Side-chain replacements in a nanobody directed at a cyanobacterial deoxyribonuclease

A single tryptophan, set in a strand, distinguished the site studied here, which also took in neighbouring strands, two helical segments and several loops. The target was a type I site-specific deoxyribonuclease from the Leptolyngbya group, or possibly one domain of it, and the binder was a 114-residue nanobody. All structures and effects described here were predicted by a structural model and, however plausible, were not verified by measurement.

Target sequence: MVQAVSKYIVSLNQVHEKFGLRRAEDDRFFTEWREDFVQLSAEEKARLDLIKQRYDYQQADSPMLEETAKVLIVSPLLDLAGFYEPPFRFRAEIAVSFEFEDEEEIQGRIDALVIQQRFWVLVVEAKQTKASIEVGIPQLLTYMAANPNPQQAVFGLVTNGSSFAFAKVLEQTYDFSDVYSLISRRNQLYDVLSVMKKIGTLIVSR

Starting binder sequence: QVQLVESGGGLVQAGGSLRLSCAASGSTFRFLSMGWYRQAPGKQRELVAAIILNSIIDYADSVKGRFTLSRDNAKNTVYLQMNSLKPEDTAVYYCNVANGKSYWGQGTQVTVSS

The two are predicted to dock like this:
Amino acid sequence: MVQAVSKYIVSLNQVHEKFGLRRAEDDRFFTEWREDFVQLSAEEKARLDLIKQRYDYQQADSPMLEETAKVLIVSPLLDLAGFYEPPFRFRAEIAVSFEFEDEEEIQGRIDALVIQQRFWVLVVEAKQTKASIEVGIPQLLTYMAANPNPQQAVFGLVTNGSSFAFAKVLEQTYDFSDVYSLISRRNQLYDVLSVMKKIGTLIVSR
Amino acid sequence: QVQLVESGGGLVQAGGSLRLSCAASGSTFRFLSMGWYRQAPGKQRELVAAIILNSIIDYADSVKGRFTLSRDNAKNTVYLQMNSLKPEDTAVYYCNVANGKSYWGQGTQVTVSS
């Protein structure tokens, strides 16, 4: 039987059991999201304010669809972070397959976007009943566990268009950032973009 | 328990070709990534090529266009076809597979003479 990753791997326990991942024991593992912040220009902040204004307008009637969040929120963030330009290699909607032991093959297109094979961006659907970005975390960690260079950190971002959380995996340890939100009065996309730009410097450096 | 066996190394003249193979065995065969790393004397181990999620193929810039990574799922084997070899390609080549945990082969020597 063929199953999508999002239907097969739905819990942190499955991630731990199948991939041997462990959450960091303290807050010193993933510091990149909160230290040595990248400064944003006035132009970048103005663009981020526009993204938030578009979010507020479109969200007013109903929760944002995954495809809408990709177009209105994620794609402009990737552009502002510089990920569409050299030296970054960007890929989206990748067909994948893998299989565990004597169980079913997991196949499908990845909903995720990937930069340099080291930064995975997963957009999840928001409209199901108070669904949080947490529903995407097992899937995001699965993609990050595919890291071909196990001694290099791999980063992730999960979002539903309104909430954002970053992740880091190194070897078999993982941890998360705080959650950022567009519903706050202060535009937290400033923080999101700063983290994305920081990750960009880390994944191209030696 | 996962075991990786590399083969196909050897001595070759510059401009020549070699094909490395890595056969994986053990209780869990389907990995999220499989690939090749190399380590020259006095240098750090570097990625050469990897298949990620059975779809994304990543090559080091220094080998792109000359090396081709491929996979035979029926034999649980990954291959590295190395063409247009240069003395700078001289290294021990290690097979690597990962599924959250990383597994390494013992390495196979590739020596390219000028």

Residues were numbered sequentially along each chain, without an antibody numbering scheme. At the outset, the binder's CDR2 loop lay along target residues Ile94 to Phe98 and reached the tryptophan, Trp120. CDR1 met target Phe19 and Glu99, while CDR3 approached target Ala145, Pro150 and Gln172. Each trial altered the best binder so far, termed the working design, and was compared with it.

1. Predicted binding after the replacement of asparagine 99 to arginine and glycine 100 to valine deteriorated sharply. In CDR3, Asn99 had only grazed the target, while Gly100 had formed a backbone hydrogen bond with target Ala145. The variant could not be placed with confidence. The larger side chains may have crowded this close approach, but their effects could not be separated.

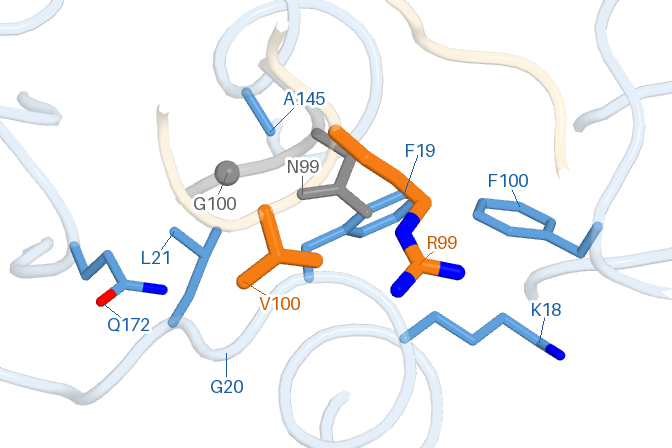
Arg99 and Val100 laid onto the earlier pose near target Phe19 and Ala145, with old side chains gray, new ones orange and target residues blue. Each close-up shows one of several predicted models, with close polar atoms joined by dashes; the text counts only contacts that most of the models share.

2. Changing arginine 30 to glycine, leucine 32 to alanine and alanine 98 to leucine rendered the binder far less potent in the prediction. In CDR1, Arg30 had formed a salt bridge with target Glu99, and Leu32 had rested against target Phe19, Phe98, Ala145 and Ala146. Binder Ala98 had made no steady contact. No reliable pose emerged, plausibly because two contacting side chains were cut back together.

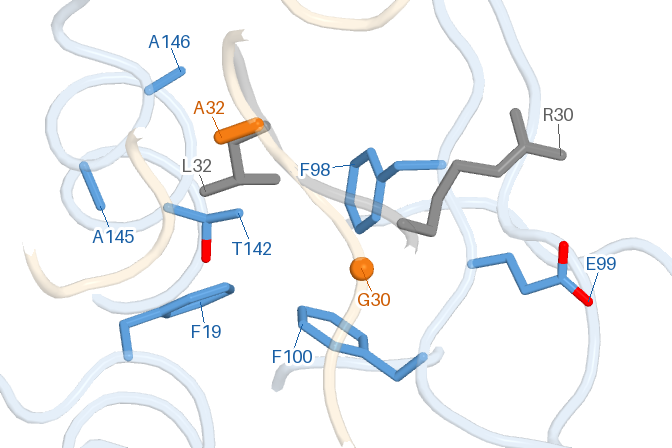
Ala32 and Gly30 laid onto the earlier pose near target Phe19, Phe98 and Glu99.

3. In the variant changing isoleucine 56 to glutamate, glycine 100 to tyrosine and lysine 101 to histidine, predicted recognition of the target was much poorer. Ile56 of CDR2 had lain against target Ile94 and Trp120, a nonpolar surface ill suited to a carboxylate. The pose became uncertain, although disturbance of Gly100, or of the Lys101 contact with target Gln172, could equally have contributed.

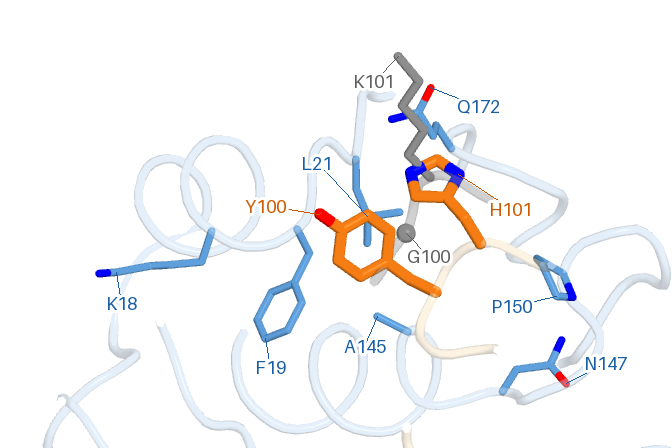
Tyr100 and His101 near target Phe19, Ala145 and Gln172.

4. With leucine 32 changed to serine, the modelled bond with the target was far weaker than in the working design. No dependable pose remained. This single replacement suggested that the hydrophobic patch formed by target Phe19, Phe98, Ala145 and Ala146 needed a nonpolar partner, a role that a short hydroxyl side chain could not fill.

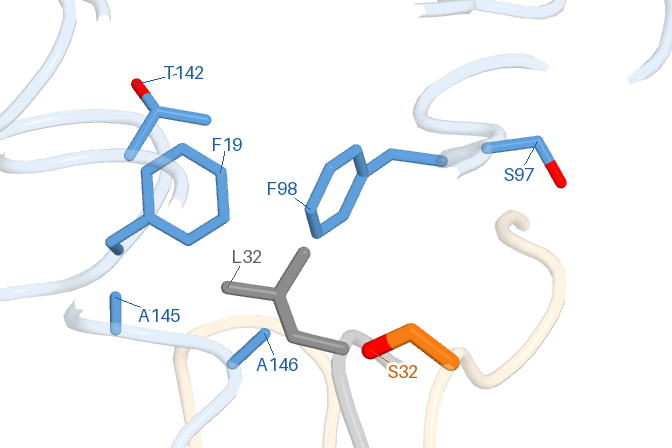
Ser32 beside target Phe19, Phe98, Ala145 and Ala146.

5. Computed binding after the replacement of leucine 32 to alanine and asparagine 99 to tyrosine deteriorated. Ala32 made no steady contact, but Tyr99 settled against the same four target residues that the leucine had covered. The ring apparently stood in from CDR3 well enough to preserve a pose, without matching the original arrangement.

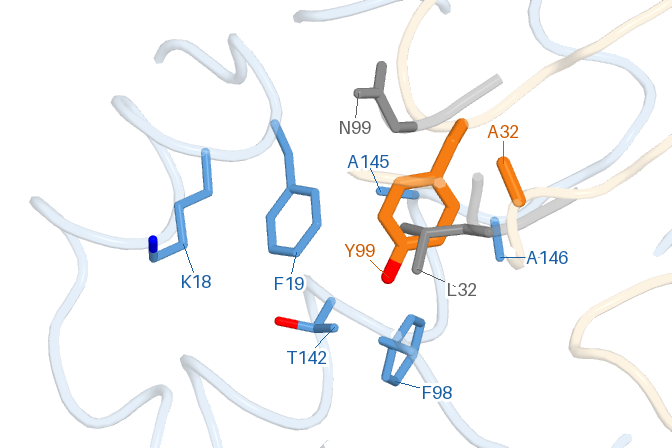
Tyr99 and Ala32 near target Phe19, Phe98 and Ala146.

6. Changing glycine 100 to arginine left the binder less potent, as modelled. Arg100 lay against target Phe19 and hydrogen-bonded to the backbone of target Lys18 and Phe19, but the bond to target Ala145 was lost and the binder sat differently. The original pose probably left little room for a side chain here.

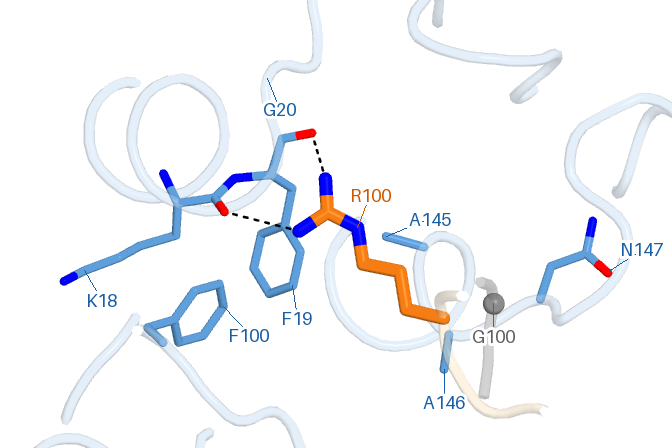
Arg100 near target Lys18, Phe19 and Ala145, with the old binder laid onto the new pose.

7. When leucine 53 was changed to isoleucine, asparagine 54 to aspartate and glycine 100 to aspartate, predicted recognition was much poorer. Leu53 had touched target Val96, Phe98 and Ala146 and bonded backbone to backbone with target Ser97, which Asn54 also contacted. No pose could be trusted. Altered branching, two added negative charges and the loss of glycine were all possible causes.

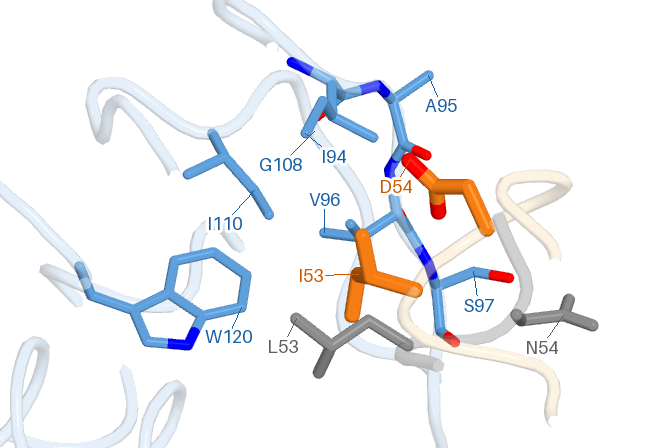
Ile53 and Asp54 laid onto the earlier pose near target Val96 and Ser97.

8. In the aspartate 58 to glutamate variant, the predicted bond with the target was stronger than in the working design. Asp58 of CDR2 had only brushed target Gln117, whereas the longer glutamate also reached target Ile115, Arg118 and Trp120. Extra reach may have helped, although such light contacts explained the gain only partly. This variant became the working design.

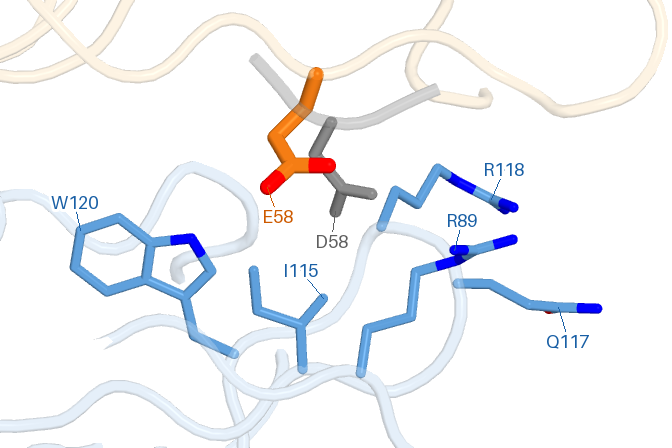
Glu58 near target Arg89, Ile115, Arg118 and Trp120.

9. Predicted binding after the replacement of arginine 30 to tyrosine remained comparable. In the working design Arg30 had rested on target Phe100, while the tyrosine only skimmed target Glu99 and Phe100. The positive charge therefore seemed dispensable, but the replacement was not retained.

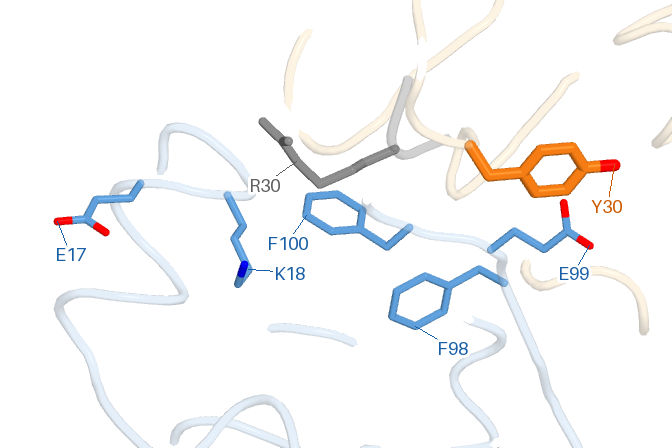
Tyr30 near target Glu99 and Phe100.

10. Changing phenylalanine 29 to serine together with arginine 30 to tyrosine rendered the binder more potent in the prediction. Ser29 gave up the phenylalanine's faint contacts with target Glu99, Phe100 and Glu101. Tyr30 now lay against target Lys18, Phe19 and Phe100 and hydrogen-bonded to the Lys18 backbone, although binder Leu53 lost contact with target Phe98. Since tyrosine alone had been neutral, removing the adjacent ring presumably let it settle. Both replacements were carried forward.

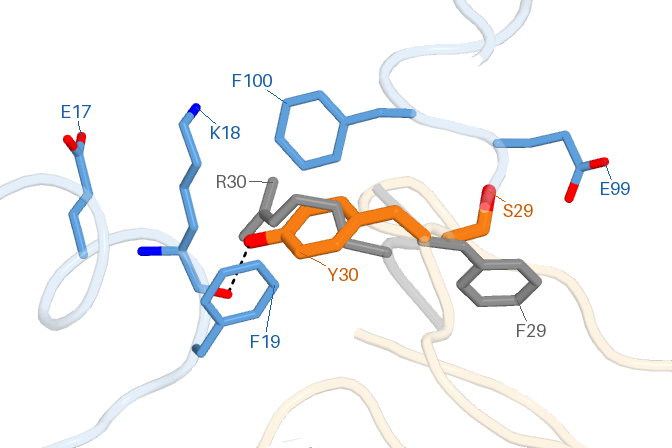
Tyr30 and Ser29 near target Lys18, Phe19 and Phe100.

11. In the leucine 53 to proline variant, computed recognition was far poorer. Leu53 had combined contacts at target Val96 and Ala146 with a backbone hydrogen bond to target Ser97. Proline lacks an amide hydrogen and constrains the chain, so it probably disrupted this pairing, and no convincing pose was found.

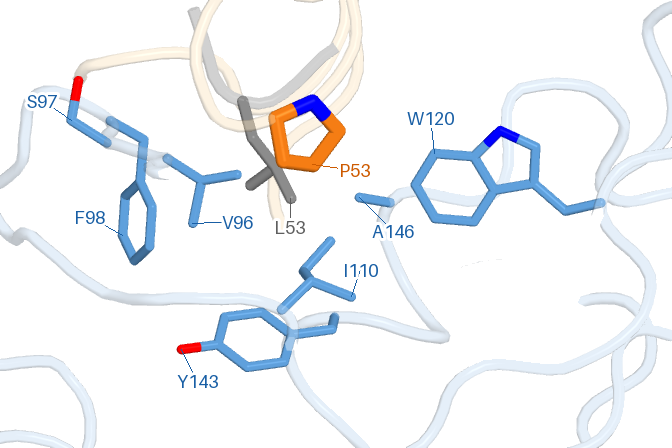
Pro53 laid onto the earlier pose near target Val96, Ser97 and Ala146.

12. With tyrosine 30 changed to glycine and leucine 53 to alanine, the modelled bond was much weaker than in the working design. The replacements removed the ring that had met target Lys18, Phe19 and Phe100 and shortened the side chain facing target Val96 and Ala146. The binder could no longer be positioned reliably, and neither loss could be blamed individually.

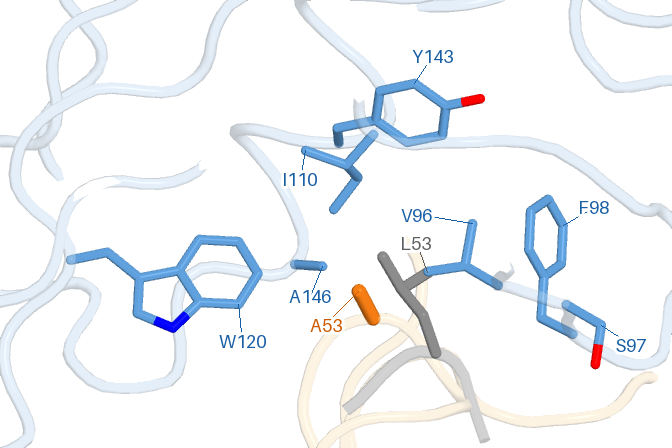
Ala53 laid onto the earlier pose near target Val96 and Ala146.

13. Predicted binding after the replacement of both leucine 32 and asparagine 99 to tryptophan deteriorated greatly. Both positions faced target Phe19, Leu32 closely and Asn99 marginally. No credible pose resulted, perhaps because two indole rings overfilled a patch that one leucine had covered.

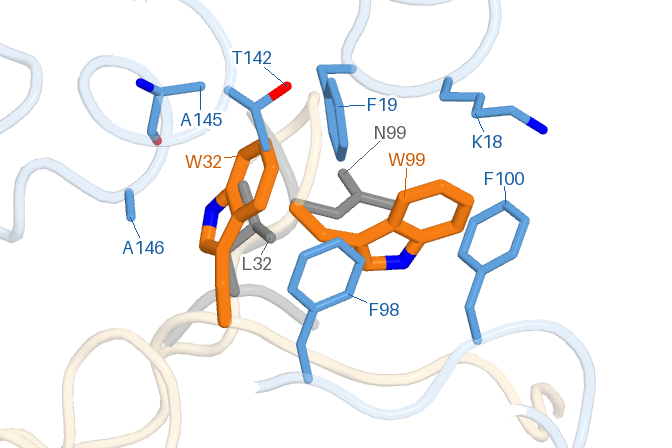
Trp32 and Trp99 laid onto the earlier pose near target Phe19 and Phe98.

14. Changing isoleucine 52 to tyrosine was predicted to render the binder far less potent. Ile52 of CDR2 had fitted among target Trp120, Ala146 and Pro148, and the variant had no assured pose. This space appeared to suit a compact aliphatic group better than a long ring with a polar tip.

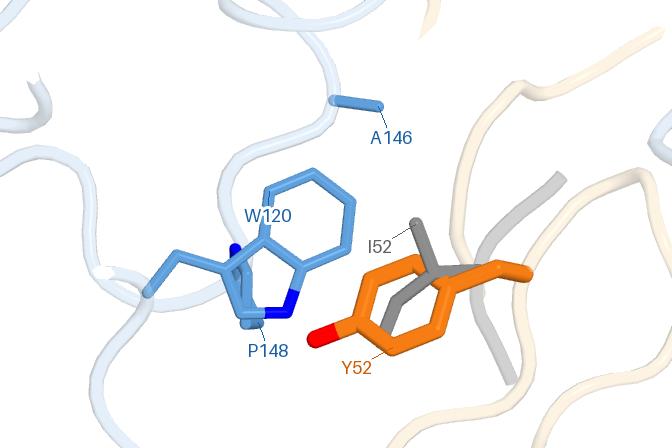
Tyr52 laid onto the earlier pose near target Trp120, Ala146 and Pro148.

15. In the variant changing tyrosine 30 to valine, serine 33 to valine and asparagine 54 to serine, modelled recognition was poorer. Val30 touched target Phe98 and Phe100 but lost Lys18 and Phe19, while Val33 gained packing against target Ala146 and Pro148. Ser54 kept its bonds to the backbone of target Ser97 but lost the side-chain bond and packing there, and binder Ser55 parted from target Val96. The new nonpolar contacts seemingly failed to offset these losses.

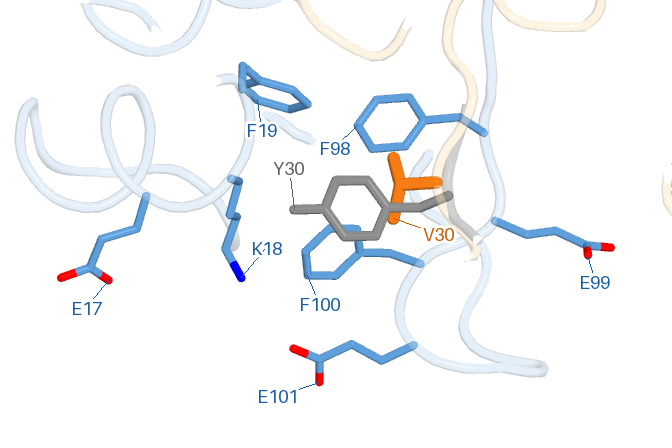
Val30 near target Lys18, Phe98 and Phe100.

16. With asparagine 54 changed to threonine and glycine 100 to arginine, the predicted bond was far weaker than in the working design. Asn54 had made several hydrogen bonds to target Ser97, whereas Thr54 held no steady contact. Arg100 lay against target Phe19 and Phe98 in a different pose. The shift echoed trial 6, and the lost CDR2 bonds may have compounded it.

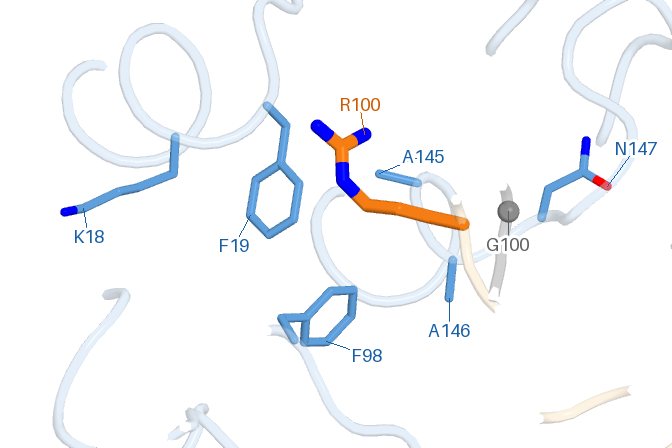
Arg100 near target Phe19 and Phe98, with the old binder laid onto the new pose.

17. Computed binding after the replacement of leucine 53 to alanine, lysine 101 to arginine and serine 102 to glutamine deteriorated markedly. Ala53 kept target Val96 and the backbone bond to target Ser97 but no longer reached target Ala146. In CDR3, Arg101 made firmer contact with target Gly20 and Gln172, as did Gln102 with target Pro150. The shortened leucine was a plausible cause, though it was not tested alone.

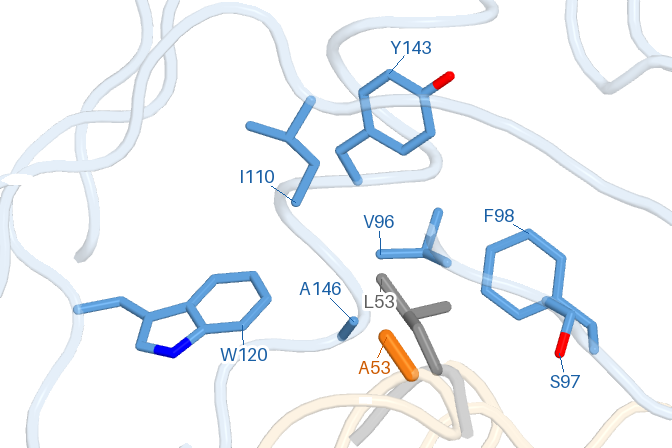
Ala53 near target Val96, Ser97 and Ala146.

18. Changing tyrosine 30 to glycine, glutamate 58 to methionine and lysine 101 to arginine rendered the binder more potent in the prediction. Gly30 exchanged the ring's contacts for a backbone hydrogen bond with target Glu99. Glu58 had by then formed a salt bridge with target Arg89, which Met58 traded for packing against target Ile115, Arg118 and Trp120, a surface suited to its flexible, nonpolar chain. Where Lys101 had made only slight contacts, Arg101 hydrogen-bonded to the backbone of target Glu17 and Lys18. All three were retained, and their shares of the gain remained unresolved.

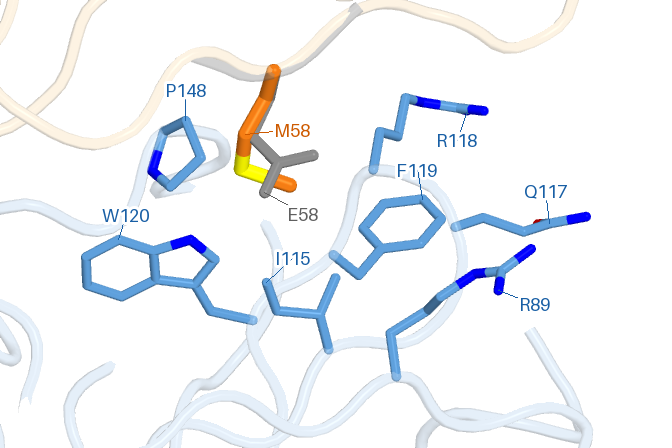
Met58 near target Ile115, Arg118 and Trp120.

This last variant was the best overall. It carried Ser29, Gly30, Met58 and Arg101, had a confidently modelled interface and was predicted to bind far better than the starting design.

Final binder sequence: QVQLVESGGGLVQAGGSLRLSCAASGSTSGFLSMGWYRQAPGKQRELVAAIILNSIIMYADSVKGRFTLSRDNAKNTVYLQMNSLKPEDTAVYYCNVANGRSYWGQGTQVTVSS

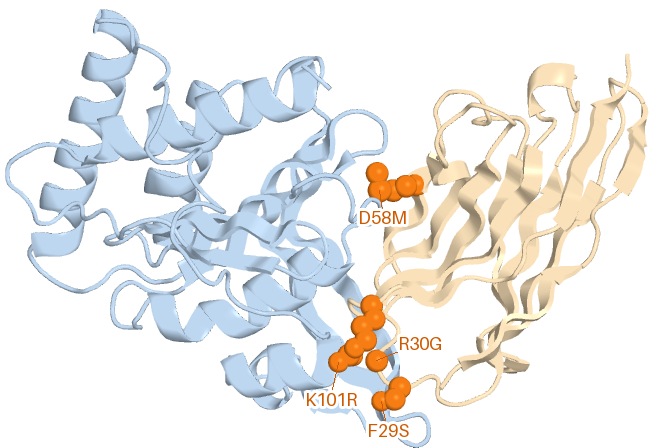
The whole final complex, with the target pale blue, the binder pale orange and side chains differing from the start as orange spheres.

Taken together, the predictions favored a core of medium-sized nonpolar side chains on the binder: Leu32 against target Phe19, Phe98, Ala145 and Ala146, Ile52 among target Trp120, Ala146 and Pro148, Leu53 on target Val96 and Ala146, and Ile56 on target Ile94 and Trp120. They also favored hydrogen bonds from binder Leu53, Asn54 and Ser55 to the target strand at Ala95 and Ser97. The periphery was more permissive. Binder position 58 benefited from a longer side chain, position 30 could hold arginine, tyrosine or glycine depending on context, and arginine at 101 could reach the target backbone. The changes to avoid were a small polar residue at 32, tyrosine at 52, proline at 53 and, on evidence mostly from combined replacements, shortening Leu53, crowding positions 32 and 99, or giving up Asn54 or Gly100.